The target was an ArnR1-like winged helix-turn-helix domain-containing protein.

Target sequence, possibly a single domain: MVLVKHYRSRIRIYFEILETIRLEGRAPPTHILYRANLSHERLQRYLAELKQVGAIEELVEDGRRWYRLTAKGANLLAALRRVIEFMEALGLPC

Starting nanobody, numbered sequentially along the chain: QVQLQESGGGLVQAGGSLRLSCAASGNISNLFFMGWYRQAPGKEREFVAAIFVLNFTVYADSVKGRFTISRDNAKNTVYLQMNSLKPEDTAVYYCASQSKKYWGQGTQVTVSS

The predicted pose of the binder on its target:
């Protein structure tokens, strides 16, 4: 399974991050890292972008970080799902 | 409700360039991506390009390398720079939102040989 990770688009990566957080209600970075199959450096970059657009918020509790969706984040997740379905129906890489 | 307004279409010779614009107005806080579709006479509407709030872009294979989509967030406007135009690019170009719920009226692009 060499280089399979190179086929995943940024849209699918954002979707997988947000979906992980949705399913858990709030998720620590380690669960997101594992489920999205990302390096620590790449995950930090994606989380920063999602925070900047207001899709997720970071909570710090007892020195530990975790993330949850905002209302905007839930709407973005729904939009990403529809785009992925559209691209797959057209045979476009996603 | 969101309103989309296209502009910039016209007649151009093959090999030429045009830039289309799509201005969005109304309740745009959850408008996460905008895209371009086109419809030639007698054909179905086809996807051309889209841009997302995180500046991710997607292109149909037929336009990759020739068309560039971009966004000016301050103006809530998306642009489609079309270079190296071919007669096969002749169509009405429509701007649309992520749900295809909101469409513009279309702008005609005609490429003569």
């Amino acid at each position: 399974m060499v280089l399979v990770k190179h086929y995943r688009s940024r849209i699918r990566i954002y979707f997988e991050i947000l979906e992980t957080i949705r399913l858990e209600g709030r998720a620590p970075p380690t669960h997101i890292l594992y489920r999205a199959n990302l390096s620590h450096e790449r995950l930090q970059r994606y989380l920063a972008e999602l925070k900047q657009v207001g899709a997720i918020e970071e909570l710090v509790e007892d020195g530990r970080r975790w993330y949850r969706l905002t209302a905007k984040g839930a709407n973005l997740l729904a939009a990403l799902r529809r785009v992925i379905e559209f691209m797959e129906a057209l045979g476009l890489p996603c | 409700q969101v309103q989309l307004q296209e502009s910039g279409g016209g007649l151009v010779q093959a090999g030429g360039s045009l830039r289309l614009s799509c201005a969005a107005s109304g309740n745009i806080s959850n408008l996460f991506f905008m895209g371009w579709y086109r419809q030639a006479p007698g054909k179905e509407r086809e996807f051309v390009a889209a841009i997302f709030v995180l500046n991710f872009t997607v292109y149909a294979d037929s336009v990759k390398g020739r068309f560039t989509i971009s966004r000016d967030n301050a103006k809530n406007t998306v642009y489609l720079q079309m270079n190296s135009l071919k007669p096969e690019d002749t169509a009405v170009y429509y701007c649309a939102s992520q749900s295809k719920k909101y469409w513009g009226q279309g702008t005609q692009v005609t490429v003569s040989s």

No binding measurements went into this account; every structure and effect was predicted.

## Mutant 1: F52A/F56Y

F52A/F56Y, both in CDR2, made predicted binding stronger. The starting nanobody had no reliable placement on the target, leaving no old contacts to compare. In the mutant, A52 rested against target V83, while Y56 lay across target S9, R10, I11 and M87. Removing the ring at 52 may have let the loop approach more closely, but the substitutions came together, so neither could be credited alone. This mutant became the working design.

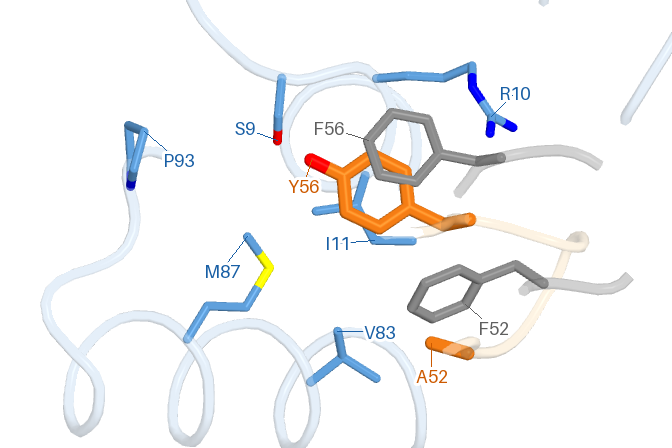
F52A/F56Y with target S9, R10, I11, V83 and M87, showing old side chains in gray, new ones in orange and target residues in blue. Only one of the repeated predictions is pictured each time, with dashes for its possible hydrogen bonds; the discussion ignores those that don't recur across predictions.

## Mutant 2: Y56D

Flagging Y56D: predicted to be far looser than the working design. The tyrosine had covered target S9, R10, I11 and M87, whereas the aspartate mutant could not be placed with any certainty. A short, charged side chain was probably a poor cover for I11 and M87, even with the positive R10 nearby. Y56 stayed.

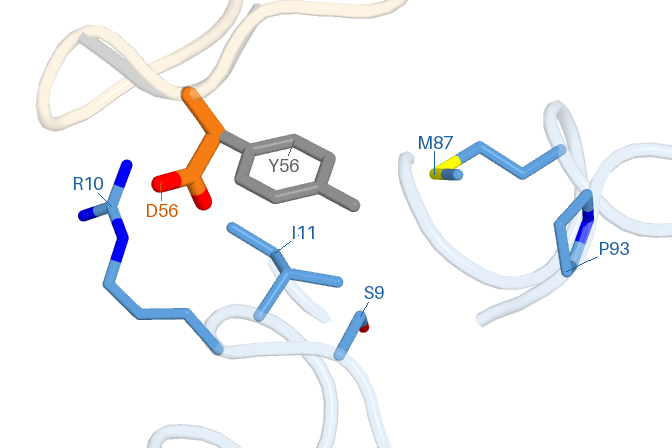
Y56D laid onto the earlier design's pose, with target S9, R10, I11 and M87.

## Mutant 3: F33D

Judged against the working design, F33D in CDR1 conferred greatly diminished predicted binding. F33 had leaned on V83 and F86, hydrophobic neighbors on a target helix, and without it no dependable complex emerged. Aspartate would have to give up water there with no polar partner in return, a likely reason for the loss. The substitution was dropped.

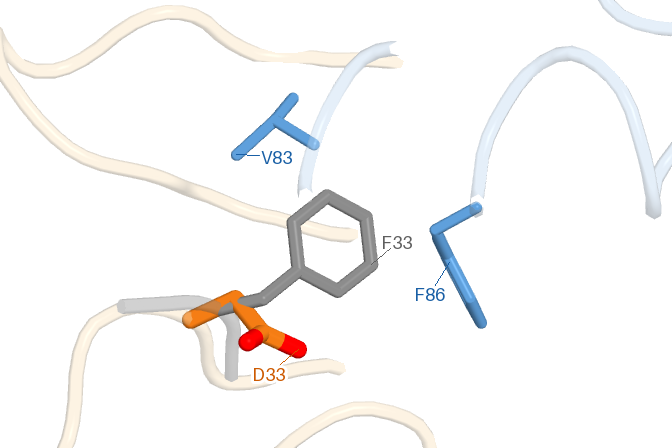
F33D laid onto the earlier design's pose, with target V83 and F86.

## Mutant 4: L54I

L54I in CDR2 made modelled binding much weaker. L54 had hydrogen-bonded through its backbone to target R10 and set its side chain against the target's Y14, V53 and L76. With isoleucine, the binding mode became uncertain. The two are equal in size and similarly hydrophobic, so shape seemed to matter: isoleucine branches closer to the backbone, which may have spoiled the fit or the loop geometry. L54 was retained.

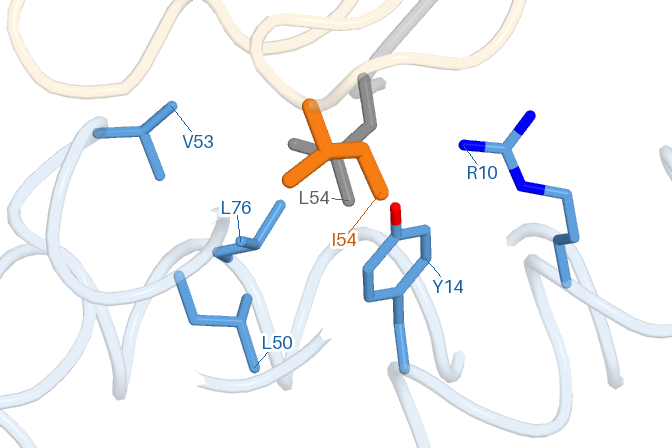
L54I with target R10, Y14, V53 and L76.

## Mutant 5: S99F

Flagging S99F in CDR3: probably looser than the working design, by the prediction. The small serine had touched target F86. Although a phenylalanine could in principle stack against that ring, the mutant had no trustworthy pose, which suggested too little room for a bulky group. S99 remained.

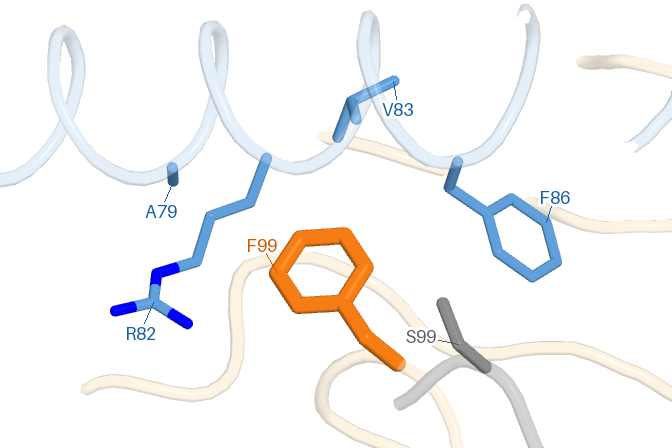
S99F with target A79, R82, V83 and F86.

## Mutant 6: F33M

Relative to the working design, F33M conferred improved predicted binding. Methionine preserved the phenylalanine's contacts with target V83 and F86 and also reached M87, while binder S99 lost touch with F86. Taken with the aspartate result, this suggested that position 33 needed a nonpolar side chain, and that a flexible one followed the helix surface better than a rigid ring. M33 was carried forward.

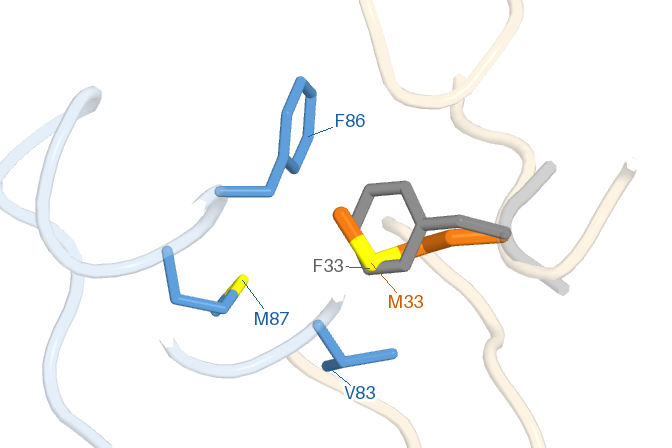
F33M with target V83, F86 and M87.

## Mutant 7: Y56F

Y56F made essentially no difference to predicted binding. In the current working design, Y56 sat against target S9 and I11; phenylalanine held on to I11 and traded S9 for M87. The hydroxyl therefore looked dispensable, with the ring doing the useful work. This also hinted that F52A had mattered more in the first mutant, although it was never tried alone. Y56 was kept.

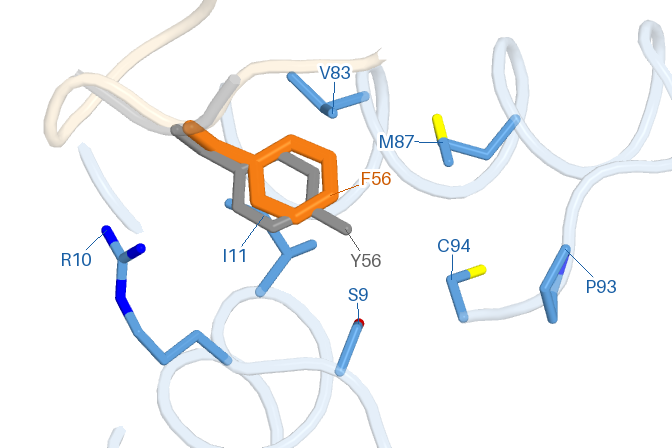
Y56F with target S9, R10, I11 and M87.

## Mutant 8: F32G

Flagging F32G in CDR1: expected to be much looser than the working design. F32 had spanned A79, R82 and V83 along a target helix, and the glycine mutant found no well-defined position on the target. Glycine removed the whole side chain and gave the backbone more freedom, either of which could have contributed. It was not adopted.

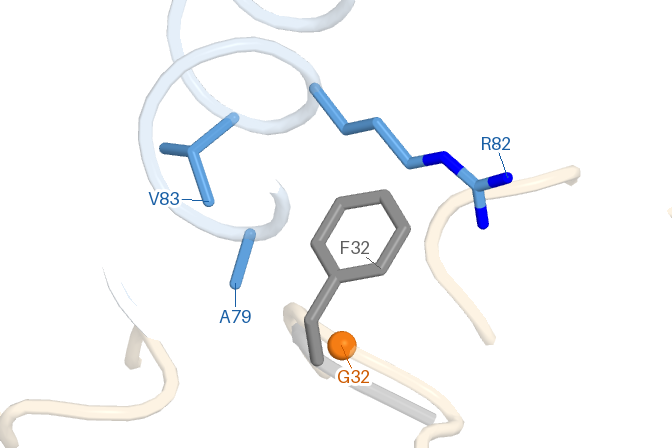
F32G laid onto the earlier design's pose, with target A79, R82 and V83.

## Mutant 9: V53F

Judged against the working design, V53F in the binder's CDR2 conferred sharply diminished computed binding. The valine had nestled against target L76 and L80, one helical turn apart. Phenylalanine was chemically compatible with those leucines, yet the complex could no longer be modelled reliably. The ring was probably too large for the space, and valine stayed.

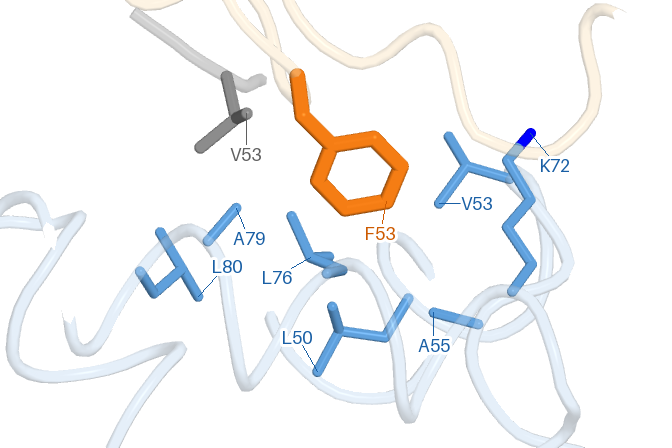
Binder V53F with target L76, A79 and L80.

## Mutant 10: V53L

V53L made predicted binding far weaker. Leucine added only one carbon, but the valine's fit against target L76 and L80 gave way to an uncertain placement. Together with the phenylalanine result, this pointed to a tight site that suited a short side chain, perhaps specifically one branched next to the backbone. The working design was unchanged.

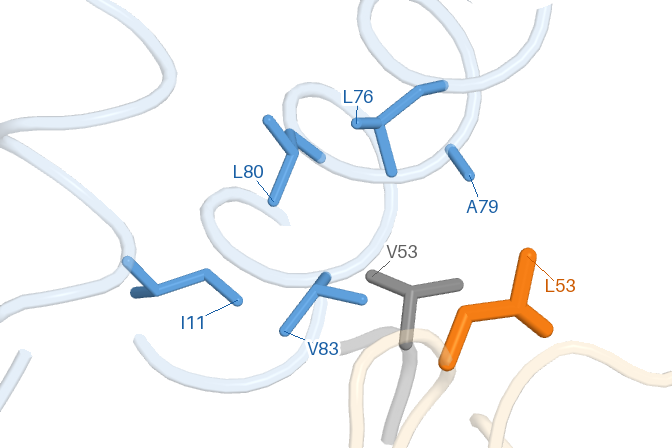
Binder V53L laid onto the earlier design's pose, with target L76, A79, L80 and V83.

## Mutant 11: Y56P

Flagging Y56P: probably far looser than the working design in the modelling. The tyrosine had lain against target S9 and I11, and no credible arrangement was found with proline. Proline lacks the reach of an aromatic ring and restricts the backbone, so it may also have distorted CDR2. As with aspartate, losing the ring was costly. Y56 remained.

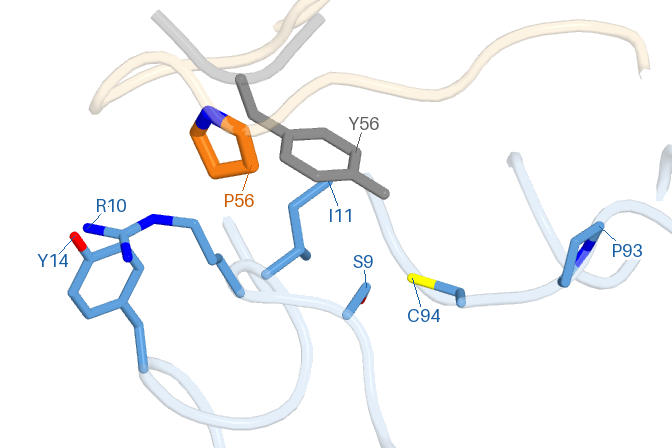
Y56P with target S9, R10, I11 and Y14.

## Mutant 12: L54N

Compared with the working design, L54N conferred much poorer predicted binding. The leucine's backbone hydrogen bond to target R10 and its contacts with the target's Y14, V53 and L76 could not be followed into the mutant, whose pose was unresolved. Asparagine branches at the same point as leucine but is polar. Since isoleucine had also fared badly, the site appeared to need both leucine's shape and its hydrophobicity. L54 stayed.

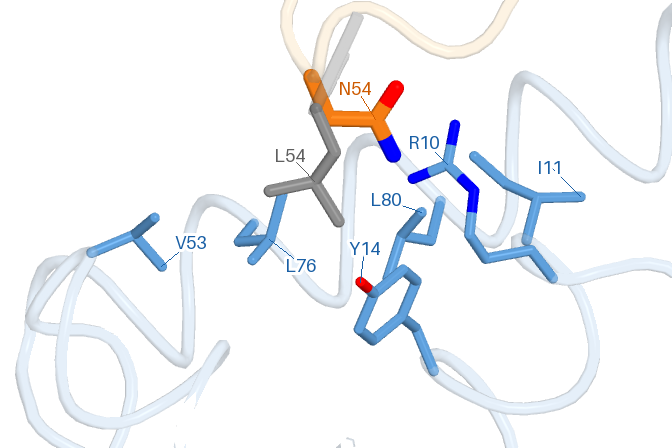
L54N laid onto the earlier design's pose, with target R10, Y14, V53 and L76.

## Mutant 13: V53W/Y56F

V53W/Y56F made expected binding much weaker. Binder V53 had met target L76 and L80, and Y56 had met S9 and I11; the double mutant had no convincing placement. Because Y56F alone had been neutral on the same background, tryptophan was the likely cause, in line with the other enlargements at 53. Neither substitution was kept.

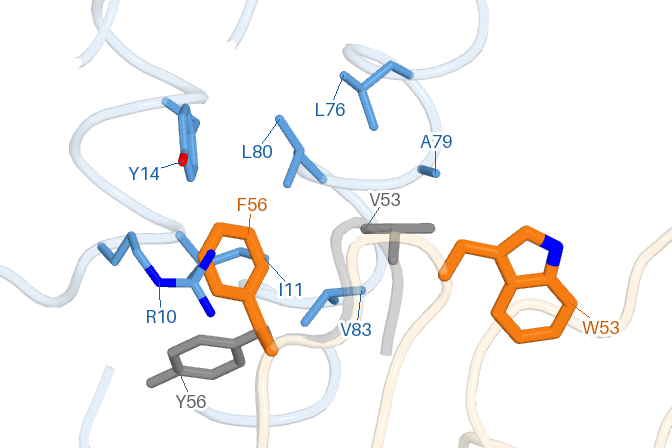
Binder V53W/Y56F laid onto the earlier design's pose, with target R10, I11, L76 and L80.

## Mutant 14: F32Y

Flagging F32Y: predicted to be tighter than the working design. Tyrosine contacted target A79, R82 and V83, just as phenylalanine had, so the contacts did not explain the gain. A ring with a polar tip may suit the neighborhood of an arginine, but no new hydrogen bond was seen. Y32 joined the working design.

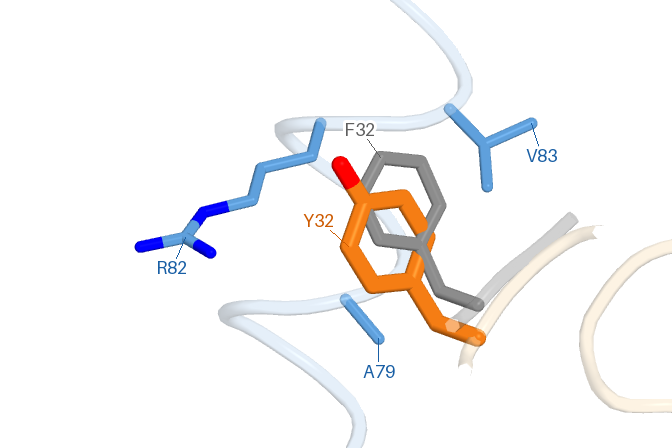
F32Y with target A79, R82 and V83.

## Mutant 15: V58I

Judged against the working design, V58I in CDR2 conferred improved modelled binding. Valine had reached only target M87, whereas isoleucine touched F86 as well. The extra carbon plausibly filled spare room over this hydrophobic patch while preserving valine's branching near the backbone. I58 was carried forward.

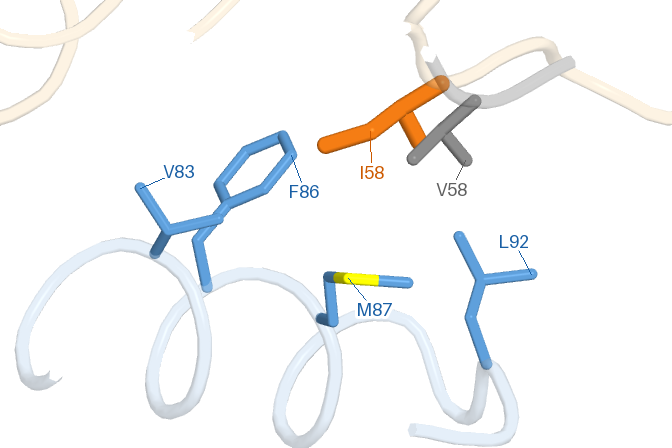
V58I with target V83, F86, M87 and L92.

## Mutant 16: S99A

S99A left predicted binding about the same. By this stage the serine had no persistent contact with the target. Alanine did touch target F86, but with no evident benefit. Either small residue seemed acceptable where phenylalanine had not been, and S99 was retained.

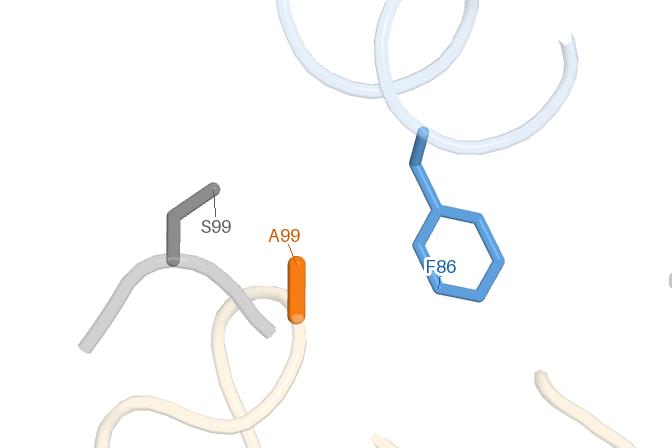
S99A with target F86, the old binder laid onto the new pose.

## Mutant 17: Y32E

Flagging Y32E: computed to be looser than the working design. The tyrosine's contacts with target A79, R82 and V83 disappeared, and glutamate formed no lasting interaction, even with the oppositely charged R82. Neighboring binder L31 picked up contacts with target N75, L76 and A79, but these evidently did not compensate. As with glycine, the missing ring surface was the likely problem. Y32 stayed.

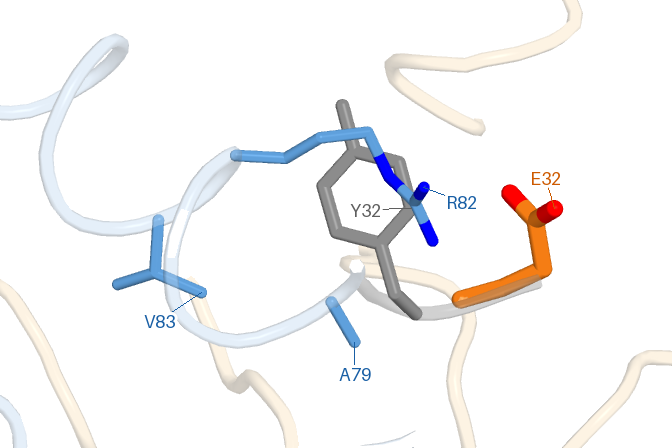
Y32E with target A79, R82 and V83.

## The resulting design

The best design overall was mutant 15, carrying F32Y/F33M/F52A/F56Y/V58I. It was predicted to bind far better than the starting nanobody, with a confidently modelled interface.

Final sequence: QVQLQESGGGLVQAGGSLRLSCAASGNISNLYMMGWYRQAPGKEREFVAAIAVLNYTIYADSVKGRFTISRDNAKNTVYLQMNSLKPEDTAVYYCASQSKKYWGQGTQVTVSS

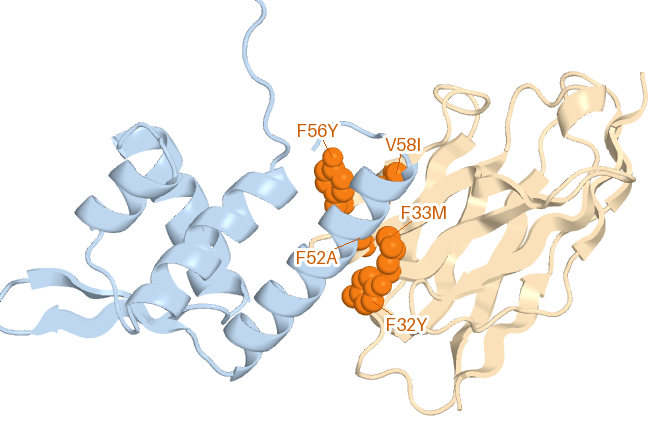
The whole final complex, with the target in pale blue, the binder in pale orange and side chains that differ from the start as orange spheres.

## What the target favored

The predictions favored a closely fitted, largely hydrophobic surface laid along the target helix from L76 to L90 and extending to S9, R10, I11 and Y14. CDR2 carried much of it. Binder position 53 did best as a compact valine against target L76, A79 and L80. Position 54 called for leucine against Y14 and L76, with a backbone hydrogen bond to R10. Position 56 needed an aromatic ring, tyrosine or phenylalanine, over I11 and its neighbors, and isoleucine at 58 bridged F86 and M87. A small alanine at 52 sat against V83, though its contribution was never isolated.

In CDR1, the predictions favored an aromatic residue at 32, preferably tyrosine, over target A79, R82 and V83. They preferred a flexible, nonpolar methionine at 33, which in the final model contacted F86. Framework F47 also met target F86 and L90 but was never varied.

The predictions argued against acidic residues at binder positions 32, 33 and 56, even near a target arginine, and against replacing the rings at 32 and 56 with glycine and proline, respectively. They also disfavored enlarging 53, putting bulk at 99, and changing either the branching or the polarity of leucine 54.